# Exploring a minibinder against an RCK C-terminal domain-containing protein

The target is an RCK C-terminal domain-containing protein from Sphingobacterium.

Target sequence: MQLFLDSFELNSNYSIVEADVPERYVGRSIQEIGFREHYDILVLTILKKTERDSLIGKSKIVTTVLRGIPKPDTVLQQGVIIVIYGDNRNIKEFLKL

Starting minibinder: MSKEEFIEEFFEDIMKEYYDDFKEDFLKAIDEEEDDEEKKERVRKRIKKIADALFEIIERRLQ

Every structure and outcome here is a computed prediction, not a lab measurement.

## Variant 1: I50S

The predicted binding verdict for I50S is a change for the worse. In the starting design, Ile50 on the binder's second helix nestles against the target's Leu10, Ile16, Leu44 and Tyr85. With serine, the binder has no reliably placed pose. A small polar group probably covers this greasy patch poorly, and the starting design remains the running best.

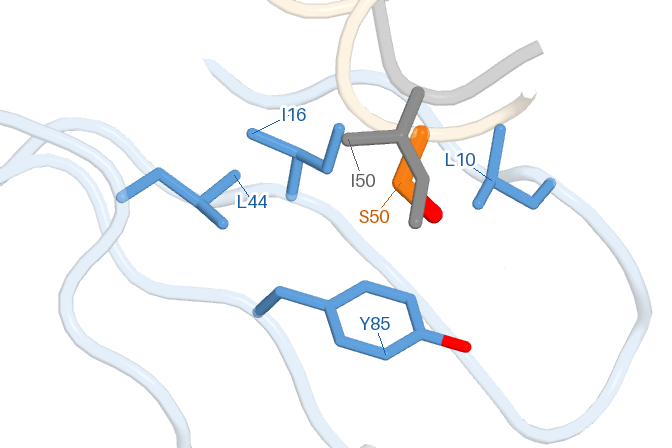
I50S, with the old side chain in gray, the new one in orange, and the target's Leu10, Ile16, Leu44 and Tyr85 in blue. Dashes in these pictures mark polar contacts in a single prediction; only those that persist from model to model count as bonds in the text.

## Variant 2: D25H, K28R and I57L

The complex bearing D25H, K28R and I57L is predicted to be looser than with the running best. On the binder's first helix, Asp25 originally forms a salt bridge with target Arg36, while Lys28 has no lasting partner. On the second, Ile57 lies against target Phe8 and Glu18. The variant's placement is uncertain, so no single mutation can be blamed.

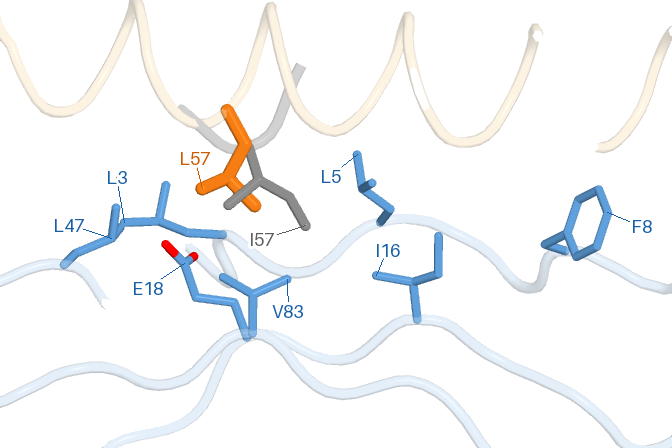
I57L among target residues including Phe8, Ile16 and Glu18.

## Variant 3: A53G

With A53G in place, the binder is expected to underperform the running best. Its Ala53, on helix 2, rests against target Phe8, and the glycine version finds no convincing docking position. Glycine removes a methyl group and makes a helix more flexible, either of which could hurt in this background.

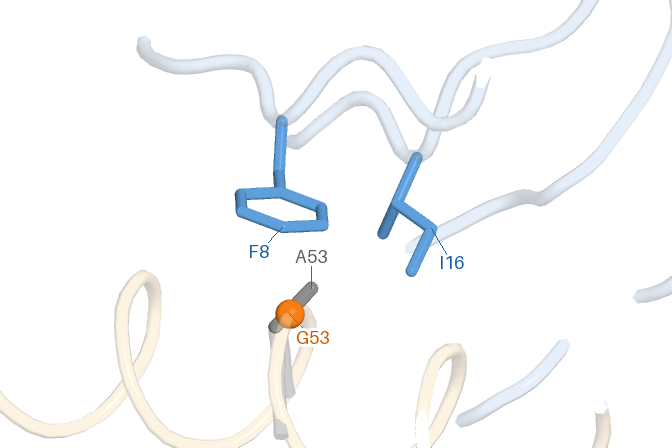
A53G beside the target's Phe8 and Ile16.

## Variant 4: D25H, I50S and A53G

With D25H, I50S and A53G, the modelled complex seems more loosely bound. The binder gives up the charge that pairs with target Arg36 and trims both side chains facing the patch around target Phe8 and Ile16. No dependable pose emerges. Histidine evidently does not rescue two mutations that each fare poorly alone.

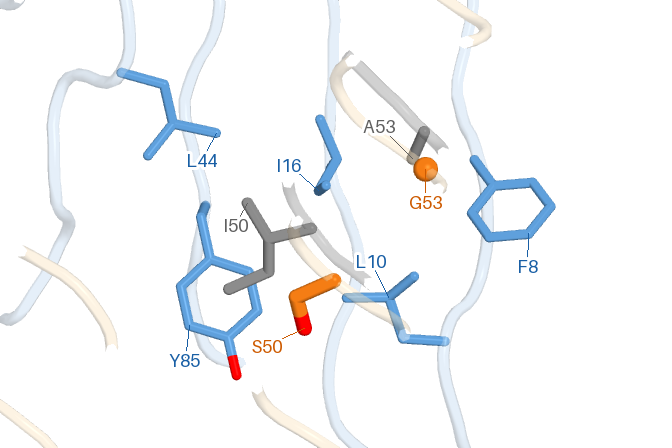
I50S and A53G with the target's Phe8, Leu10, Ile16, Leu44 and Tyr85.

## Variant 5: I14L, D25H and A29E

With I14L, D25H and A29E, the design is predicted to rank far above the running best as a binder. All three lie on helix 1. Leu14 settles against target Ile69, which isoleucine only grazes. His25 replaces the salt bridge to target Arg36 with a hydrogen bond and removes a negative charge close to target Asp40. Binder Glu29 has no steady partner, but nearby Phe26 now meets target Leu42 and Tyr85.

Better packing and less repulsion are plausible causes, though their shares cannot be separated. All three mutations carry forward.

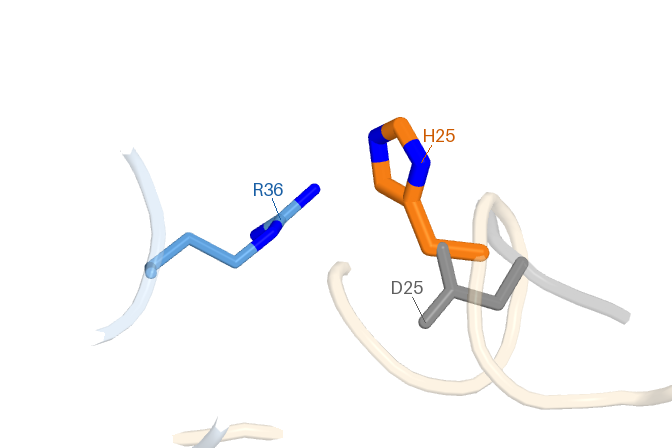
D25H next to the target's Arg36.

## Variant 6: K49L, E56D and L62D

For K49L, E56D and L62D, the verdict is that predicted binding holds steady. Binder position 49, on helix 2, skims target Leu10 as either lysine or leucine. The shorter Asp56 loses contact with target Phe8, and Asp62, in the binder's tail, loses a faint touch on target Thr63. These contacts appear to matter little. The running best is unchanged.

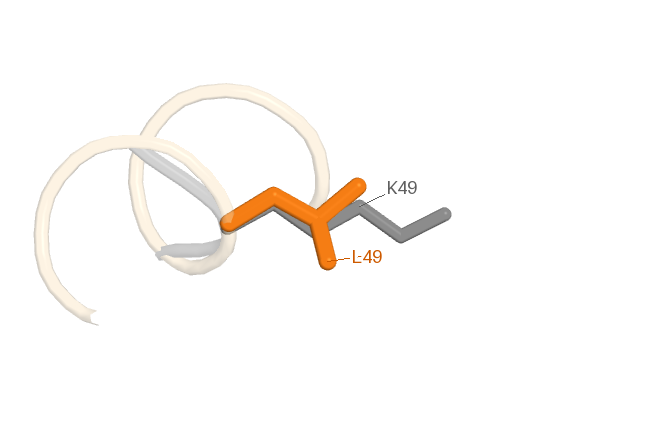
K49L, with no target residue near enough to be drawn.

## Variant 7: D13Y, R46F and I57K

The complex formed with D13Y, R46F and I57K is predicted to be far looser. Binder Tyr13 reaches target Pro70 as well as Ile69, but Phe46 cannot keep arginine's hydrogen bond to target Tyr85. Binder Lys57 stays against target Glu18 while leaving Phe8 and Ile16.

The whole binder shifts, breaking its Glu9 salt bridge to target Arg67 and pulling its Glu17 and Tyr18 off target Ile69. A charge at hydrophobic position 57 is one plausible culprit. None of the three is kept.

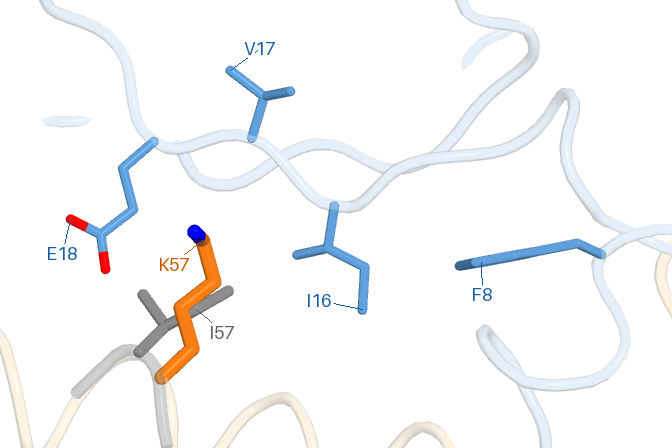
I57K with the target's Phe8, Ile16, Val17 and Glu18.

## Variant 8: I50S, A53G and I57L

With I50S, A53G and I57L in place, the binder is predicted to outperform the running best. Its Ser50 and Gly53 only brush the target, while Leu57 keeps target Phe8 and Ile16 and trades Glu18 for Asp6 and Ser7. On the other helix, binder His25 gains packing against target Tyr14 and hydrogen bonds to Asp40 and Tyr85, as binder Phe26 loses its contacts.

I50S and A53G each hurt the starting design, so context matters. Perhaps smaller side chains now let the helices settle differently against the target's sheet. All three carry forward.

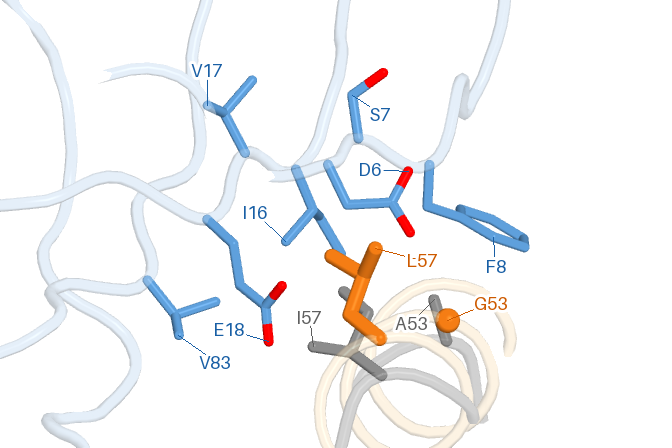
I57L and A53G near target residues including Asp6, Ser7, Phe8 and Ile16.

## Variant 9: F22V, I58W and R60K

With F22V, I58W and R60K, the computed complex seems much more loosely bound. In the running best, binder Phe22 sits against target Leu42 and Tyr85, binder Ile58 meets target Leu47 and Val65, and binder Arg60 pairs with target Asp6. The variant cannot be placed with confidence. Valine may leave a gap and tryptophan may crowd its neighbours, but neither is tested alone.

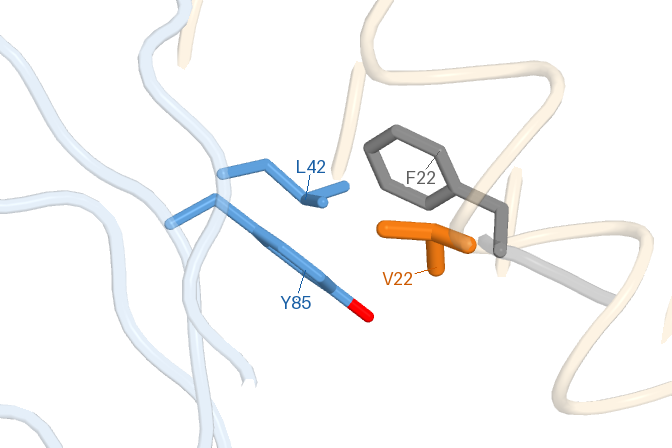
F22V laid onto the earlier design's pose, beside the target's Leu42 and Tyr85.

## Variant 10: S50A

With S50A, the binder is expected to rank above the running best. Both side chains make only light contact with target Leu10 and Ile16, so the contacts do not explain the gain. Alanine favors a helix more than serine does and avoids putting a hydroxyl by a greasy surface, which may account for it. S50A joins the running best.

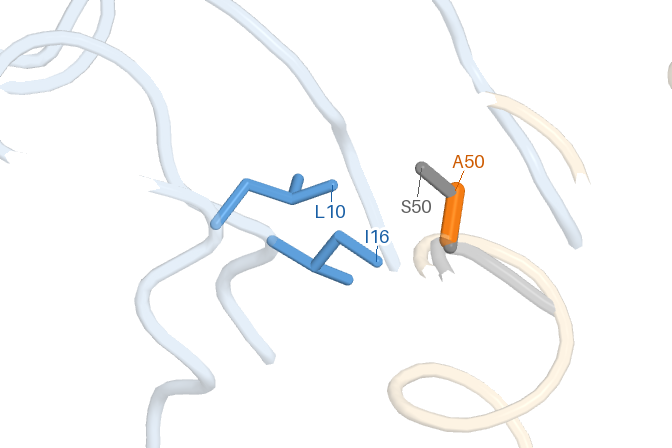
S50A facing the target's Leu10 and Ile16.

## Variant 11: A50S, L54A and I58V

The verdict on A50S, L54A and I58V is sharply worsened predicted binding. Leu54, on the binder's second helix, presses against target Leu44 and Val83, which alanine hardly reaches. Binder Val58 still meets target Leu47 and Val65, and Ser50 undoes the previous gain. Thinner hydrophobic packing probably contributes, and new contacts from binder Phe10 to target Leu44 and Thr45 do not compensate.

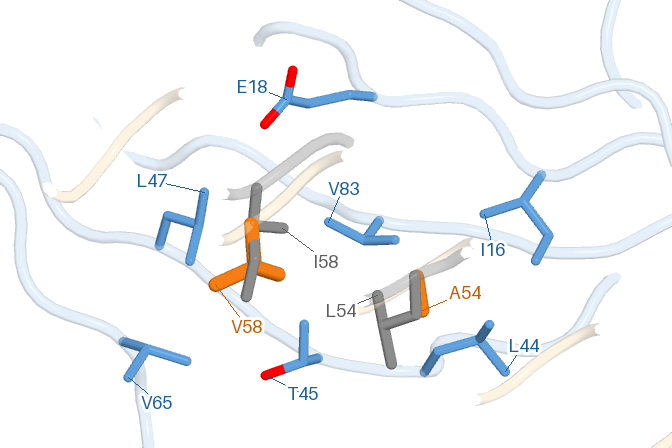
I58V and L54A with target residues including Leu44, Leu47, Val65 and Val83.

## Variant 12: E17Y, A50S and L54A

The complex bearing E17Y, A50S and L54A is expected to be far looser than with the running best. Binder Glu17, on helix 1, normally leans on target Ile69, but without a trustworthy pose the tyrosine's role is unknown. This large loss shares A50S and L54A with the previous one, again suggesting that helix 2 needs its grip on target Leu44 and Val83.

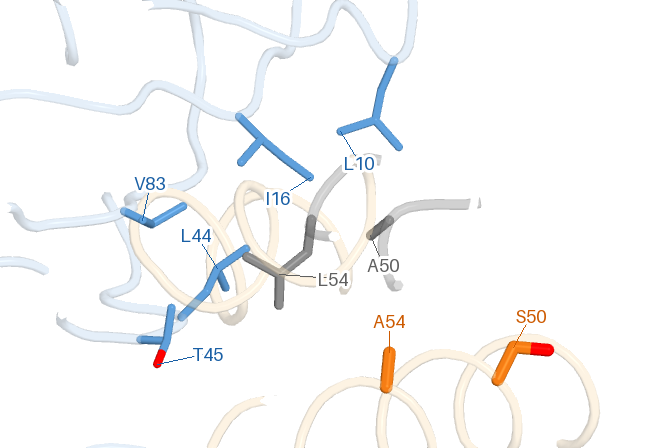
L54A and A50S laid onto the earlier design's pose, with the target's Leu10, Ile16, Leu44, Thr45 and Val83.

## Variant 13: F10L, E24R and E56V

With F10L, E24R and E56V in place, the binder is predicted to match the running best. Its position 10 has no regular partner either way. Unlike glutamate, Arg24 on helix 1 forms a salt bridge with target Asp40, though it also approaches the positive Arg36. Binder Val56 lets go of target Phe8, and other contacts come and go. The gains and losses may cancel, and the mutations are not kept.

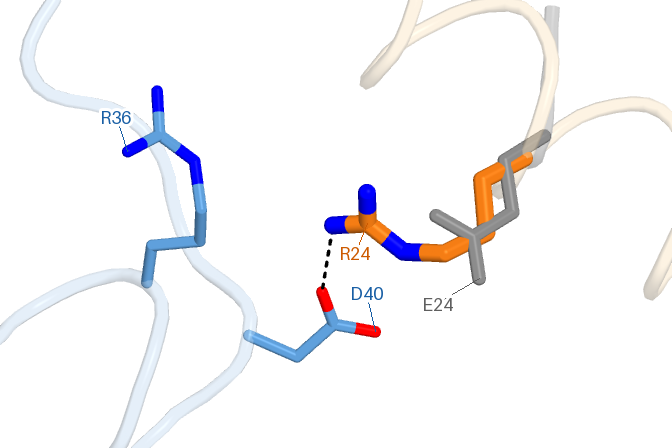
E24R with the target's Arg36 and Asp40.

## Variant 14: D21S

With D21S, the modelled complex seems less tightly bound. Binder Asp21, on helix 1, touches target Leu42 and forms a salt bridge with target Arg36. Serine keeps only the first contact. Binder Glu24 takes over the pairing with Arg36, yet the design still slips, suggesting that position 21 is the better place for that charge.

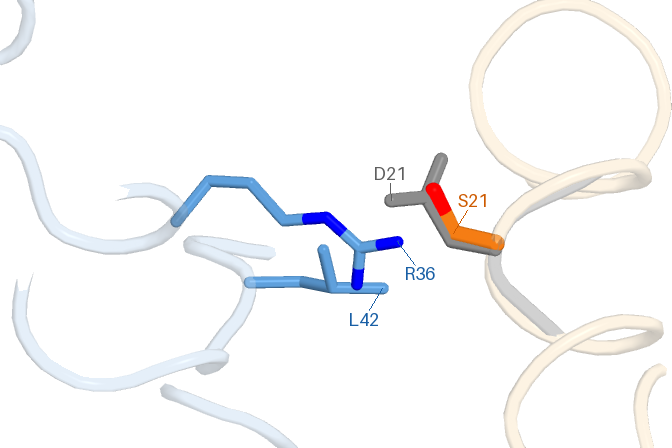
D21S beside the target's Arg36 and Leu42.

## Variant 15: E24R

With E24R alone, the binder is predicted to rank below the running best. Its Glu24 has no steady target contact, whereas arginine gains a salt bridge to target Asp40, so the contacts leave the loss unexplained. Reversing a charge near target Arg36 might carry a cost that the accompanying mutations offset in variant 13.

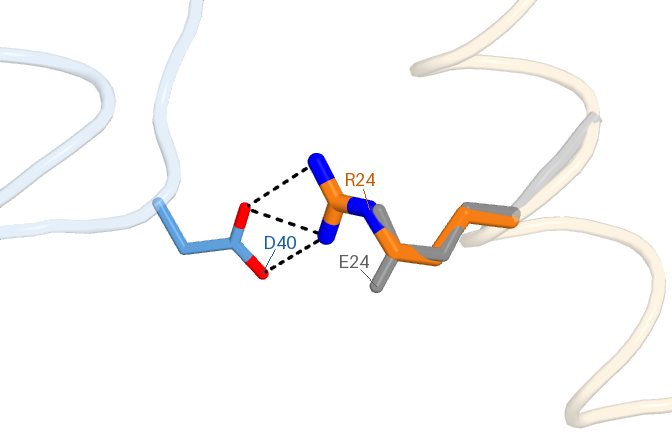
E24R near the target's Asp40.

## Variant 16: D21S, D35S and I58V

The computed binding verdict for D21S, D35S and I58V is a decline. Ser21 again loses the salt bridge to target Arg36, and binder Glu24 again steps in. Position 35, in the binder's loop, makes no steady contact before or after, while Val58 retains target Leu47 and Val65. D21S hurts on its own and could be explanation enough.

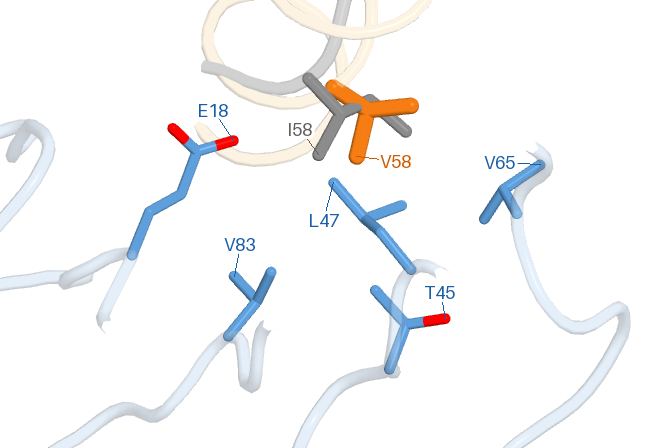
I58V among target residues including Leu47 and Val65.

## Variant 17: H25K

The complex formed with H25K is predicted to be much looser than with the running best. Binder His25 lies against target Tyr14 and Tyr85 and hydrogen-bonds to Asp40 and Tyr85. Lysine still touches both rings and even forms a salt bridge with Asp40, but lacks the hydrogen bond to Tyr85.

Binder Arg46 also loses its bond to that tyrosine, and binder Glu29 leaves target Tyr14. Histidine's compact ring seems to support a network that a flexible, charged chain cannot.

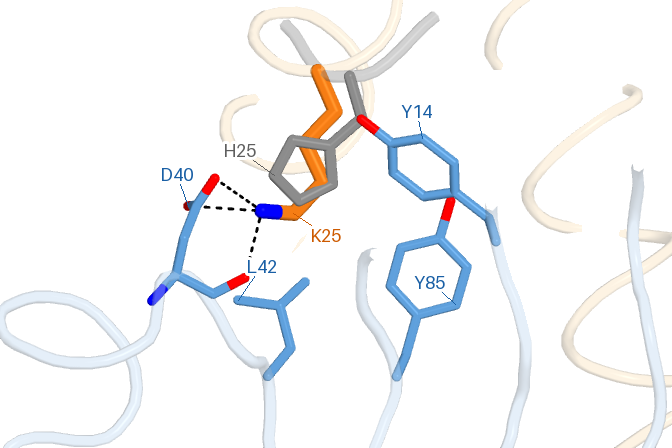
H25K with the target's Tyr14, Asp40, Leu42 and Tyr85.

## Variant 18: D35S, A50S and I58V

With D35S, A50S and I58V in place, the binder is expected to underperform the running best. Its Ser35 has no steady partner, Ser50 grazes target Leu10, Ile16 and Tyr85, and Val58 keeps target Leu47 and Val65. Nearby, binder Arg61 swaps packing against target Glu18 for Ile81. Reversing the helpful S50A is the simplest explanation, though the other mutations may contribute.

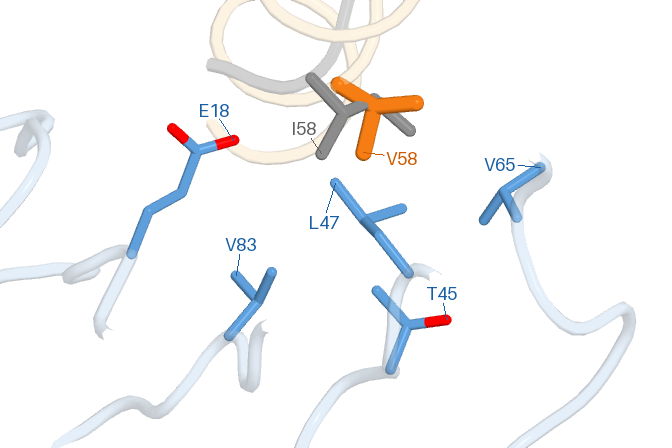
I58V with the target's Glu18, Thr45, Leu47, Val65 and Val83.

## Variant 19: L14Q, L54P and R61P

With L14Q, L54P and R61P, the predicted complex seems far more loosely bound. In the running best, binder Leu14 skims target Leu44 and Ile69, and binder Leu54 covers target Leu44 and Val83. Binder Arg61 pairs with target Glu18 while lying along Leu5 and Leu47. The variant yields no credible pose. Proline cannot donate a backbone hydrogen bond, so adding two probably disrupts helix 2.

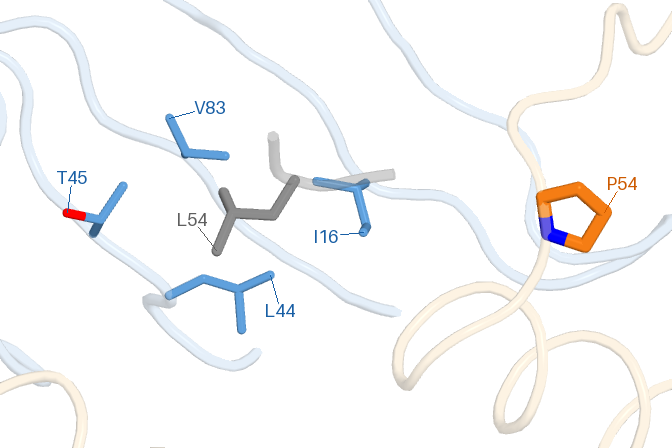
L54P laid onto the earlier design's pose, with the target's Ile16, Leu44, Thr45 and Val83.

## The resulting design

The overall best is variant 10, which carries I14L, D25H, A29E, I50A, A53G and I57L relative to the start. It is predicted to bind far better than the starting design, with a confidently modelled interface.

Final sequence: MSKEEFIEEFFEDLMKEYYDDFKEHFLKEIDEEEDDEEKKERVRKRIKKAADGLFELIERRLQ

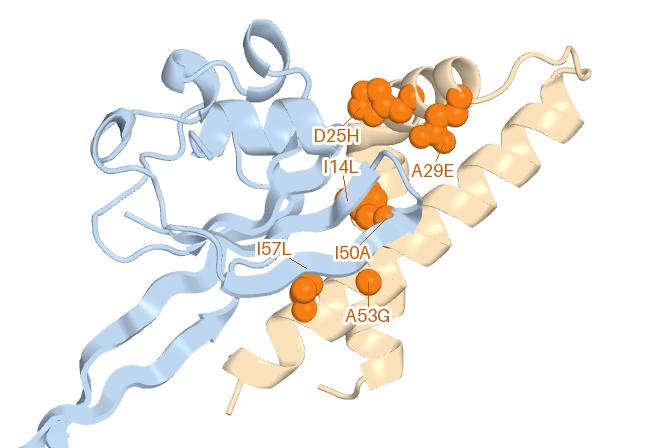
The whole final complex, with the target in pale blue, the binder in pale orange and side chains that differ from the start as orange spheres.

## What this target wants from a binder

The predictions favor two intact helices laying hydrophobic side chains across the target's strands. Binder Tyr18 and Phe22 cover the area around target Leu42, with Tyr18 also hydrogen-bonding to the backbone of target Val43. On helix 2, Leu54 meets target Leu44 and Val83, Leu57 meets target Phe8 and Ile16, and Ile58 meets target Leu47 and Val65. Small residues at binder positions 50 and 53 work only alongside other changes, and in that setting alanine is preferred to serine at 50.

Around this core, single mutations support histidine at binder position 25, linking target Tyr14, Asp40 and Tyr85, and aspartate at 21, facing target Arg36. The favored design also pairs its Glu9, Arg60 and Arg61 with target Arg67, Asp6 and Glu18, respectively, and hydrogen-bonds its Arg46 to target Tyr85. Binder positions 10, 49, 56 and 62 appear more forgiving.

The predictions disfavor lysine at binder position 25, serine at 21 and arginine alone at 24. Shrinking Phe22 or Leu54, charging position 57 and putting proline in helix 2 also look costly, although that evidence comes from combined mutations. An added salt bridge does not by itself mean better predicted binding here, so the surrounding packing and hydrogen bonds deserve equal attention.